Interviewer: The starting design is a nanobody against a DUF86 domain-containing protein from Planctomycetota.

The target is: MQRDKGLLLDMKRAAMLILQFAEQMSFDKFRSDLKTQSAIIHQFLVIGEVAKLLSEDFRKSNPEIPWSAMARMRDKLIHHYRGVDLREIWNAAELEISKLLSFLNKHLPEQ

The nanobody is: QVQLVESGGGVVQPGRSLRLSCAASGSDVVYLTMGWYRQAPGKQRELVASIDIVDGTTNYADSVKGRFTISRDNSKNTMYLQMNSLKPEDTAVYYCYARVHNLSIPSLSALEDYWGQGTQVTVSS

How does it sit?

Designer: Its three binding loops, the CDRs, lie against target helices. Numbering runs sequentially along each chain, not by an antibody scheme. In CDR1, V30 meets target M16 and L101. In CDR2, D52 and V54 gather around target Q20. In CDR3, R99 forms a salt bridge with target E23, while H101, L103 and L108 cover a surface that includes target L19, W90 and L101. All structures and binding outcomes here are computational estimates, and none has been measured.

Interviewer: Binder H101 rests against target L19. What is the impact of H101Y on binding strength?

Designer: Predicted binding strength decreases. The mutant has no reliable pose, so contacts cannot explain why. The starting design remains the template, meaning the best design so far, on which each mutant is built.

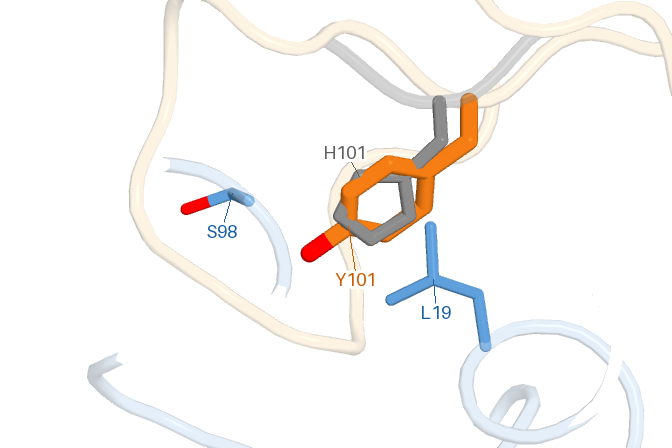
H101Y near target L19 and S98, with the old side chain gray, the new one orange and target residues blue. Only one of the repeated predictions is pictured each time, with dashes for its possible hydrogen bonds; the text follows the consensus of the predictions, so the two can differ.

Interviewer: In CDR2, D52 hydrogen-bonds to target Q20. Does D52N compromise recognition?

Designer: No, predicted recognition improves, and D52N joins the template. N52 keeps the bond, and the backbone of binder L32 now bonds to Q20 too. Binder H101 gains a hydrogen bond to target S98, and binder L103 reaches target S102. A neutral amide, which both donates and accepts hydrogen bonds, may suit this glutamine better than a charged carboxylate.

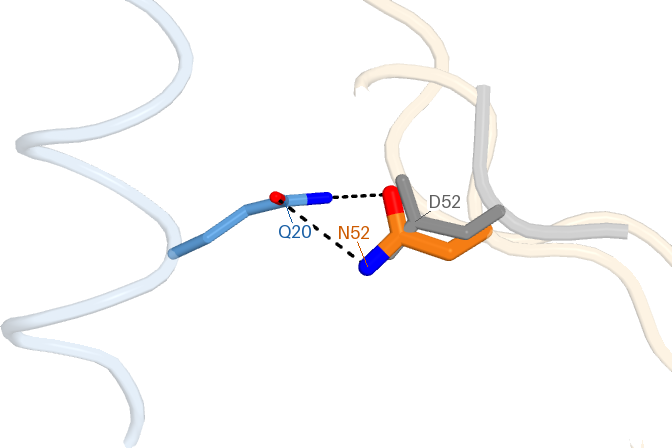
D52N beside target Q20.

Interviewer: In CDR3, L108 nestles among target A22, W90, A93 and E94. Does L108F favour binding or disfavour it?

Designer: The prediction disfavours it, so leucine stays. Phenylalanine keeps those neighbours and adds target L19, but its rigid ring probably fits the space less comfortably.

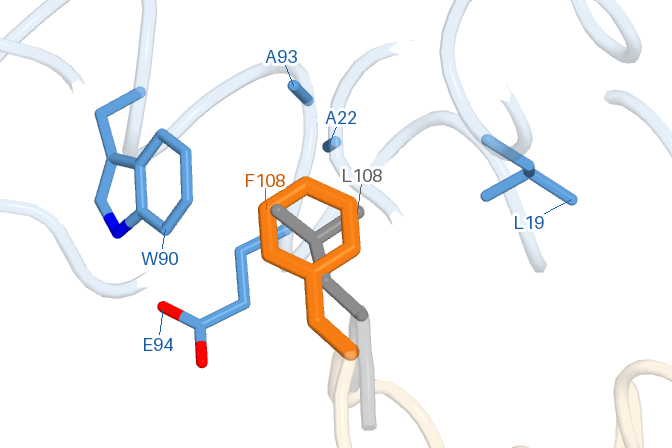
L108F among target L19, A22, W90, A93 and E94.

Interviewer: Nearby, binder P106 only grazes target E94, L95 and S98. Should P106V be avoided?

Designer: Yes, predicted binding drops sharply, and the mutant cannot be placed with confidence. Proline restricts the backbone, so its value may lie in shaping CDR3.

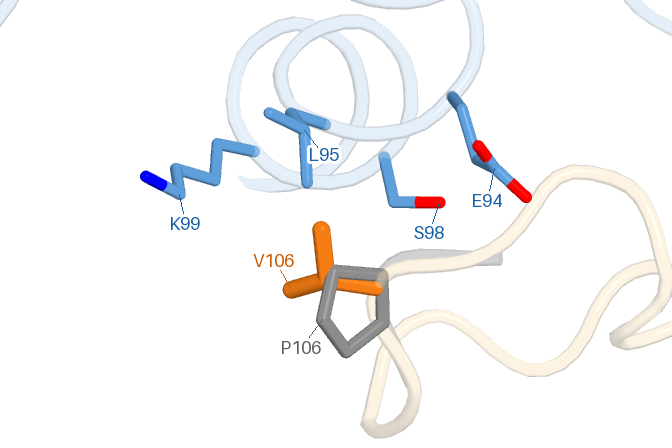
P106V near target E94, L95, S98 and K99.

Interviewer: In CDR1, Y31 makes only glancing contact with target M16. Is Y31D better, worse or a tie?

Designer: Far worse in the prediction, with no dependable pose. So light a contact hardly explains that. The ring may support the loop, or the added charge may be unwelcome.

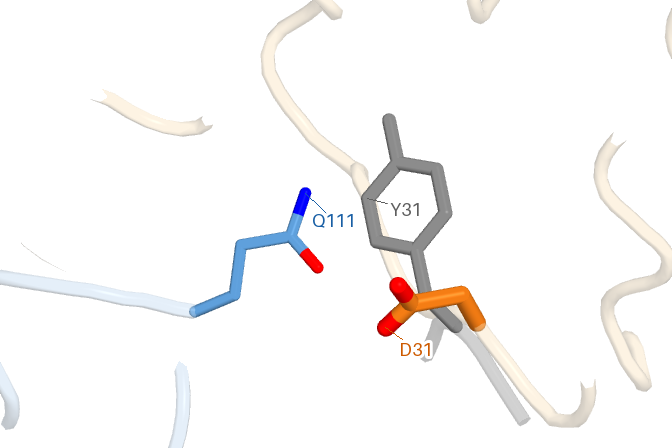
Y31D laid onto the template's pose, with target Q111 drawn.

Interviewer: In CDR3, L111 leans on target E23. Does the L111G mutant hold onto the target as well as before?

Designer: Yes, and it is predicted to hold even better, so L111G is carried forward. Glycine makes no lasting target contact, but binder L32 gains target L19, and binder H101 switches its hydrogen bond from target S98 to E23. Removing a greasy side chain may free that glutamate for a polar partner.

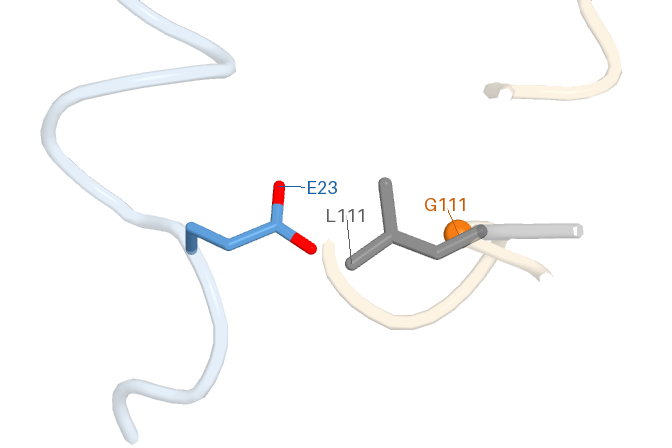
L111G beside target E23.

Interviewer: I53 in CDR2 brushes target M16, while L103 in CDR3 lies against target S98, L101 and S102. What does I53L+L103K do to binding strength?

Designer: Predicted strength falls steeply, and no trustworthy pose emerges. A charge beside target L101 could be costly, but the substitutions come together, so neither can take the blame alone.

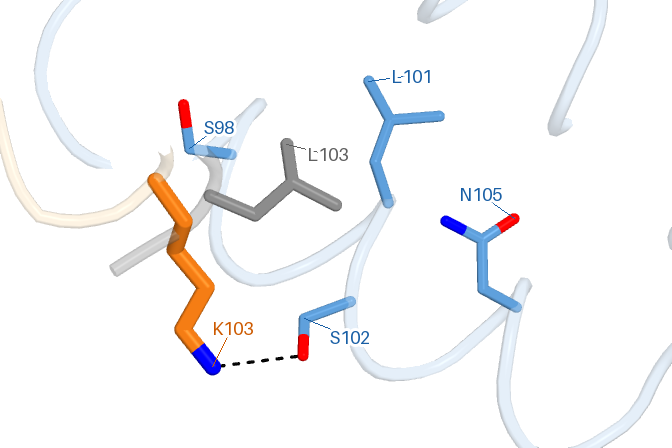
L103K near target S98, L101, S102 and N105.

Interviewer: Binder H101 now touches target L19 and hydrogen-bonds to E23. Does H101Y compromise recognition on this template?

Designer: Yes, modelled recognition suffers badly, and histidine stays. The nanobody shifts, and the tyrosine meets target L19 and L101 without bonding to E23. In this setting, the larger ring seems to be accommodated at the expense of the earlier fit.

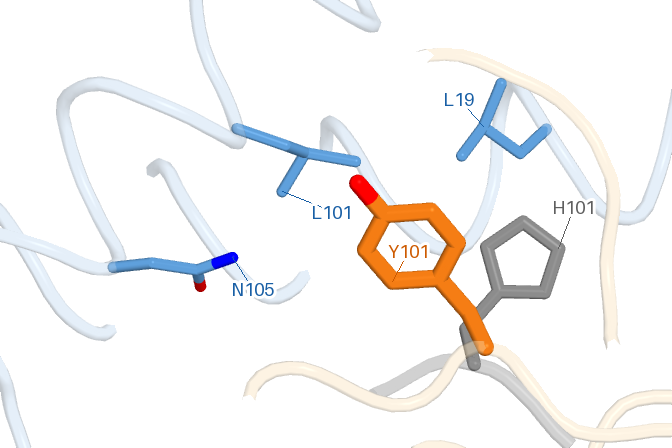
H101Y with the old binder laid onto the new pose, near target L19, L101 and N105.

Interviewer: In CDR1, L32 sits against target M16, L19 and Q20. Does L32G favour binding or disfavour it?

Designer: It is predicted to disfavour binding strongly, leaving the pose uncertain. Glycine probably leaves a hydrophobic patch uncovered and loosens the loop.

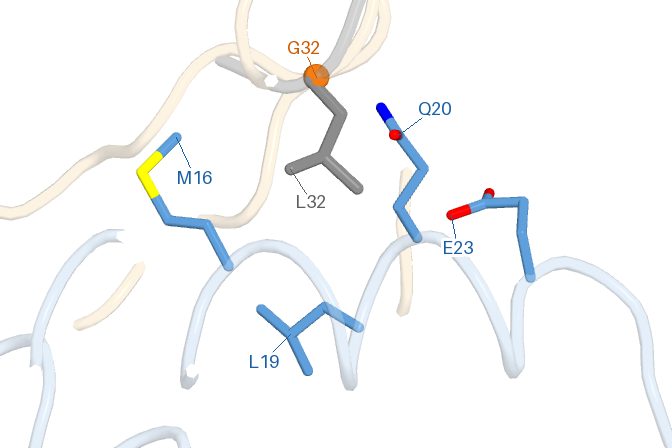
L32G laid onto the template's pose, near target M16, L19, Q20 and E23.

Interviewer: Binder H101 still contacts target L19 and E23, while E112, also in CDR3, has no stable target partner. Should H101Y+E112K be avoided?

Designer: No, it boosts predicted binding, and both substitutions enter the template. Y101 lies against target L19 and E23 and hydrogen-bonds to E23. H101Y alone did badly on the same template, so E112K makes the difference when tyrosine is present. Yet K112 has no persistent target contact to explain this. The charge reversal may alter the loop's shape or its attraction to nearby acidic target residues. Its effect without the tyrosine is unknown.

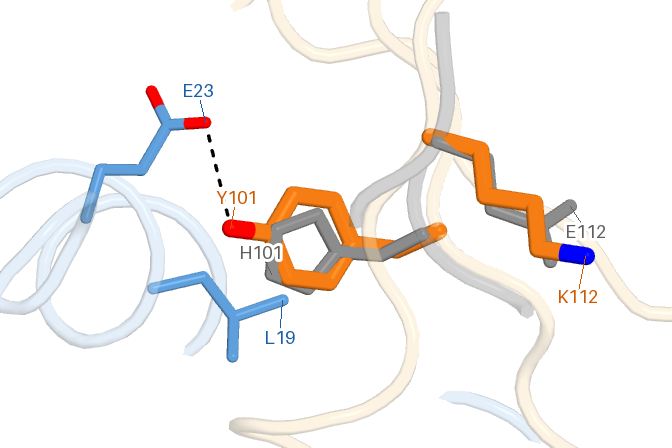
H101Y+E112K with target L19 and E23.

Interviewer: Binder N52 hydrogen-bonds to target Q20. How would you tag the reversal, N52D: better, worse or tie?

Designer: Worse, as computed. Aspartate keeps that bond and binder V54 gains target R13, but the backbone bonds from binder L32 to target Q20 and from binder S107 to target E94 disappear. This again suggests that the amide supports a wider network.

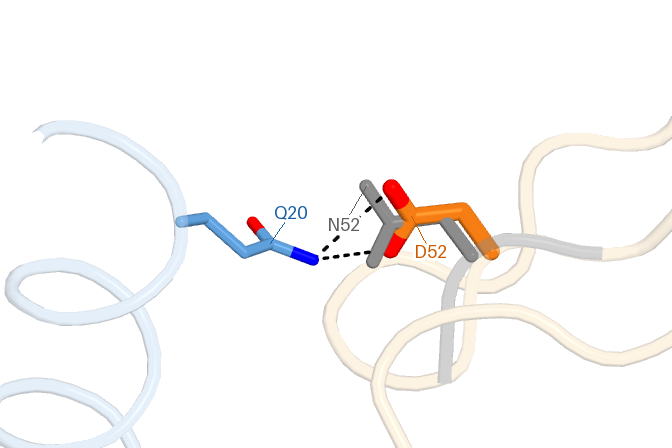
N52D beside target Q20.

Interviewer: In CDR3, S107 hydrogen-bonds with target A93, E94, I97 and S98, largely through their backbone. Does S107W hold on as well as the template?

Designer: No, it is expected to hold far less well. Tryptophan contacts target L19, A22, W90, A93 and E94, but the serine's bonds are gone. Binder L108 also loses target W90, and binder L32 loses target M16. The bulky ring apparently intrudes on the space L108 uses.

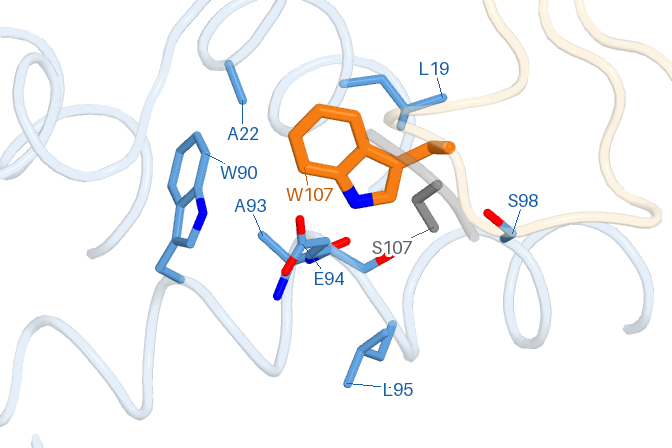
S107W among target L19, A22, W90, A93, E94, L95 and S98.

Interviewer: Binder Y101 covers target L19 and bonds to E23. How does Y101E affect binding strength?

Designer: Computed strength decreases greatly, with no convincing pose. Glutamate would remove the ring from target L19 and probably repel target E23.

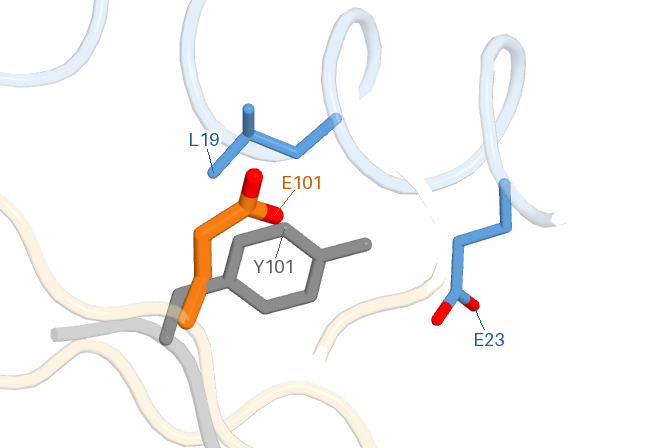
Y101E laid onto the template's pose, beside target L19 and E23.

Interviewer: Y101F removes only the hydroxyl from that same ring beside target L19 and E23. Does it compromise recognition?

Designer: Yes, predicted recognition weakens. Phenylalanine still touches both residues, but the hydrogen bond to E23 goes, as does the backbone bond between binder S107 and target E94. The hydroxyl seems to help anchor the loop, and tyrosine stays.

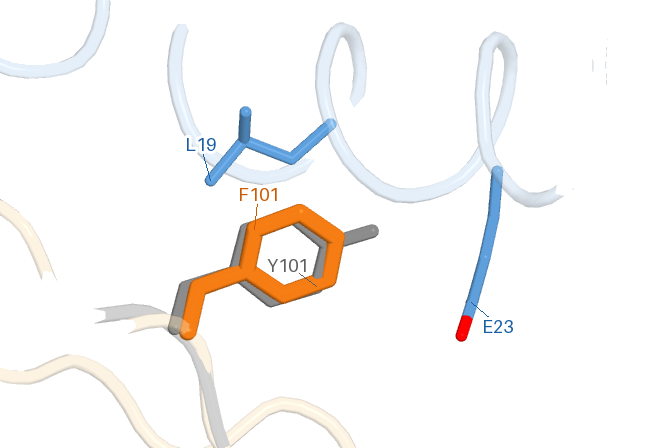
Y101F beside target L19 and E23.

Interviewer: In CDR1, T33 has no consistent contact with the target. Does T33M favour binding or disfavour it?

Designer: Neither, it seems, as the prediction is about the same. Methionine finds no regular partner either, which probably explains the tolerance. The template keeps threonine.

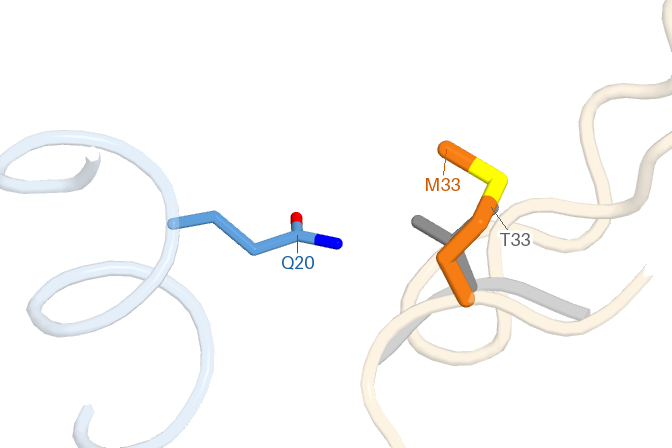
T33M with target Q20.

Interviewer: Binder L103 rests on target S98, L101 and S102. Should L103F be avoided?

Designer: Yes, modelled binding drops a long way. The ring adds target N105, and binder Y101 reaches target L101. However, CDR1 loses the hydrogen bonds from D28 to target S102 and from V29 to target N105, along with L32's contact with target M16. The extra bulk may push that loop away.

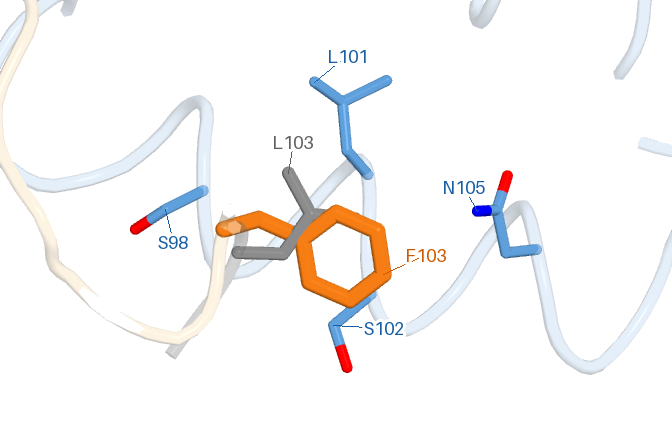
L103F among target S98, L101, S102 and N105.

Interviewer: In CDR2, V54 touches target M16, L17 and Q20. Is V54L better, worse or a tie?

Designer: Worse, by prediction, so valine stays. Leucine keeps target M16 and L17 but loses Q20. Binder N52 and L32 lose their hydrogen bonds to Q20, and L32 also parts from M16. The longer side chain probably props this region away from the helix.

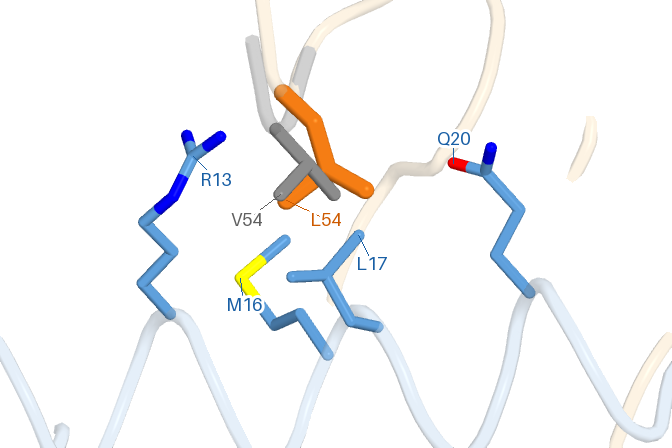
V54L near target R13, M16, L17 and Q20.

Interviewer: Which design comes out best overall?

Designer: The one carrying D52N+H101Y+L111G+E112K. It is predicted to bind far better than the starting design, with moderate confidence in its modelled interface.

Its sequence is: QVQLVESGGGVVQPGRSLRLSCAASGSDVVYLTMGWYRQAPGKQRELVASINIVDGTTNYADSVKGRFTISRDNSKNTMYLQMNSLKPEDTAVYYCYARVYNLSIPSLSAGKDYWGQGTQVTVSS

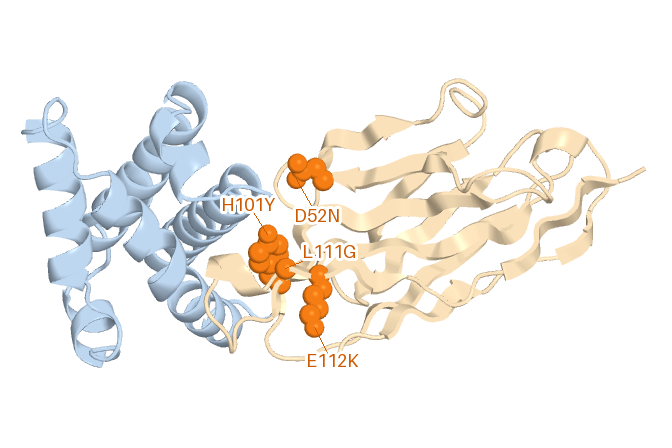
The final complex, with the target pale blue, the binder pale orange and the side chains that differ from the start as orange spheres.

Interviewer: What does this target want from a binder?

Designer: The predictions favour modest aliphatic side chains against its helices: binder L32 and V54 around target M16, binder L103 against target L101, and binder L108 beside target W90 and A93.

They also favour well-placed polar partners. Target Q20 pairs with the neutral amide of binder N52 and the backbone of L32. Target E23 takes a salt bridge from binder R99 and a hydrogen bond from Y101, although tyrosine beats histidine there only alongside K112. The small binder S107 bonds into the helix around target E94 and S98, while binder D28 and V29 secure target S102 and N105. Binder Y31, P106 and G111 are worth keeping despite little direct contact.

The predictions argue against acidic side chains at binder positions 31, 52 and 101, stripping the side chain from 32, and adding bulk at 54, 103, 107 or 108. A larger residue can touch more of this target and still lower predicted binding, often while its neighbours lose their own contacts.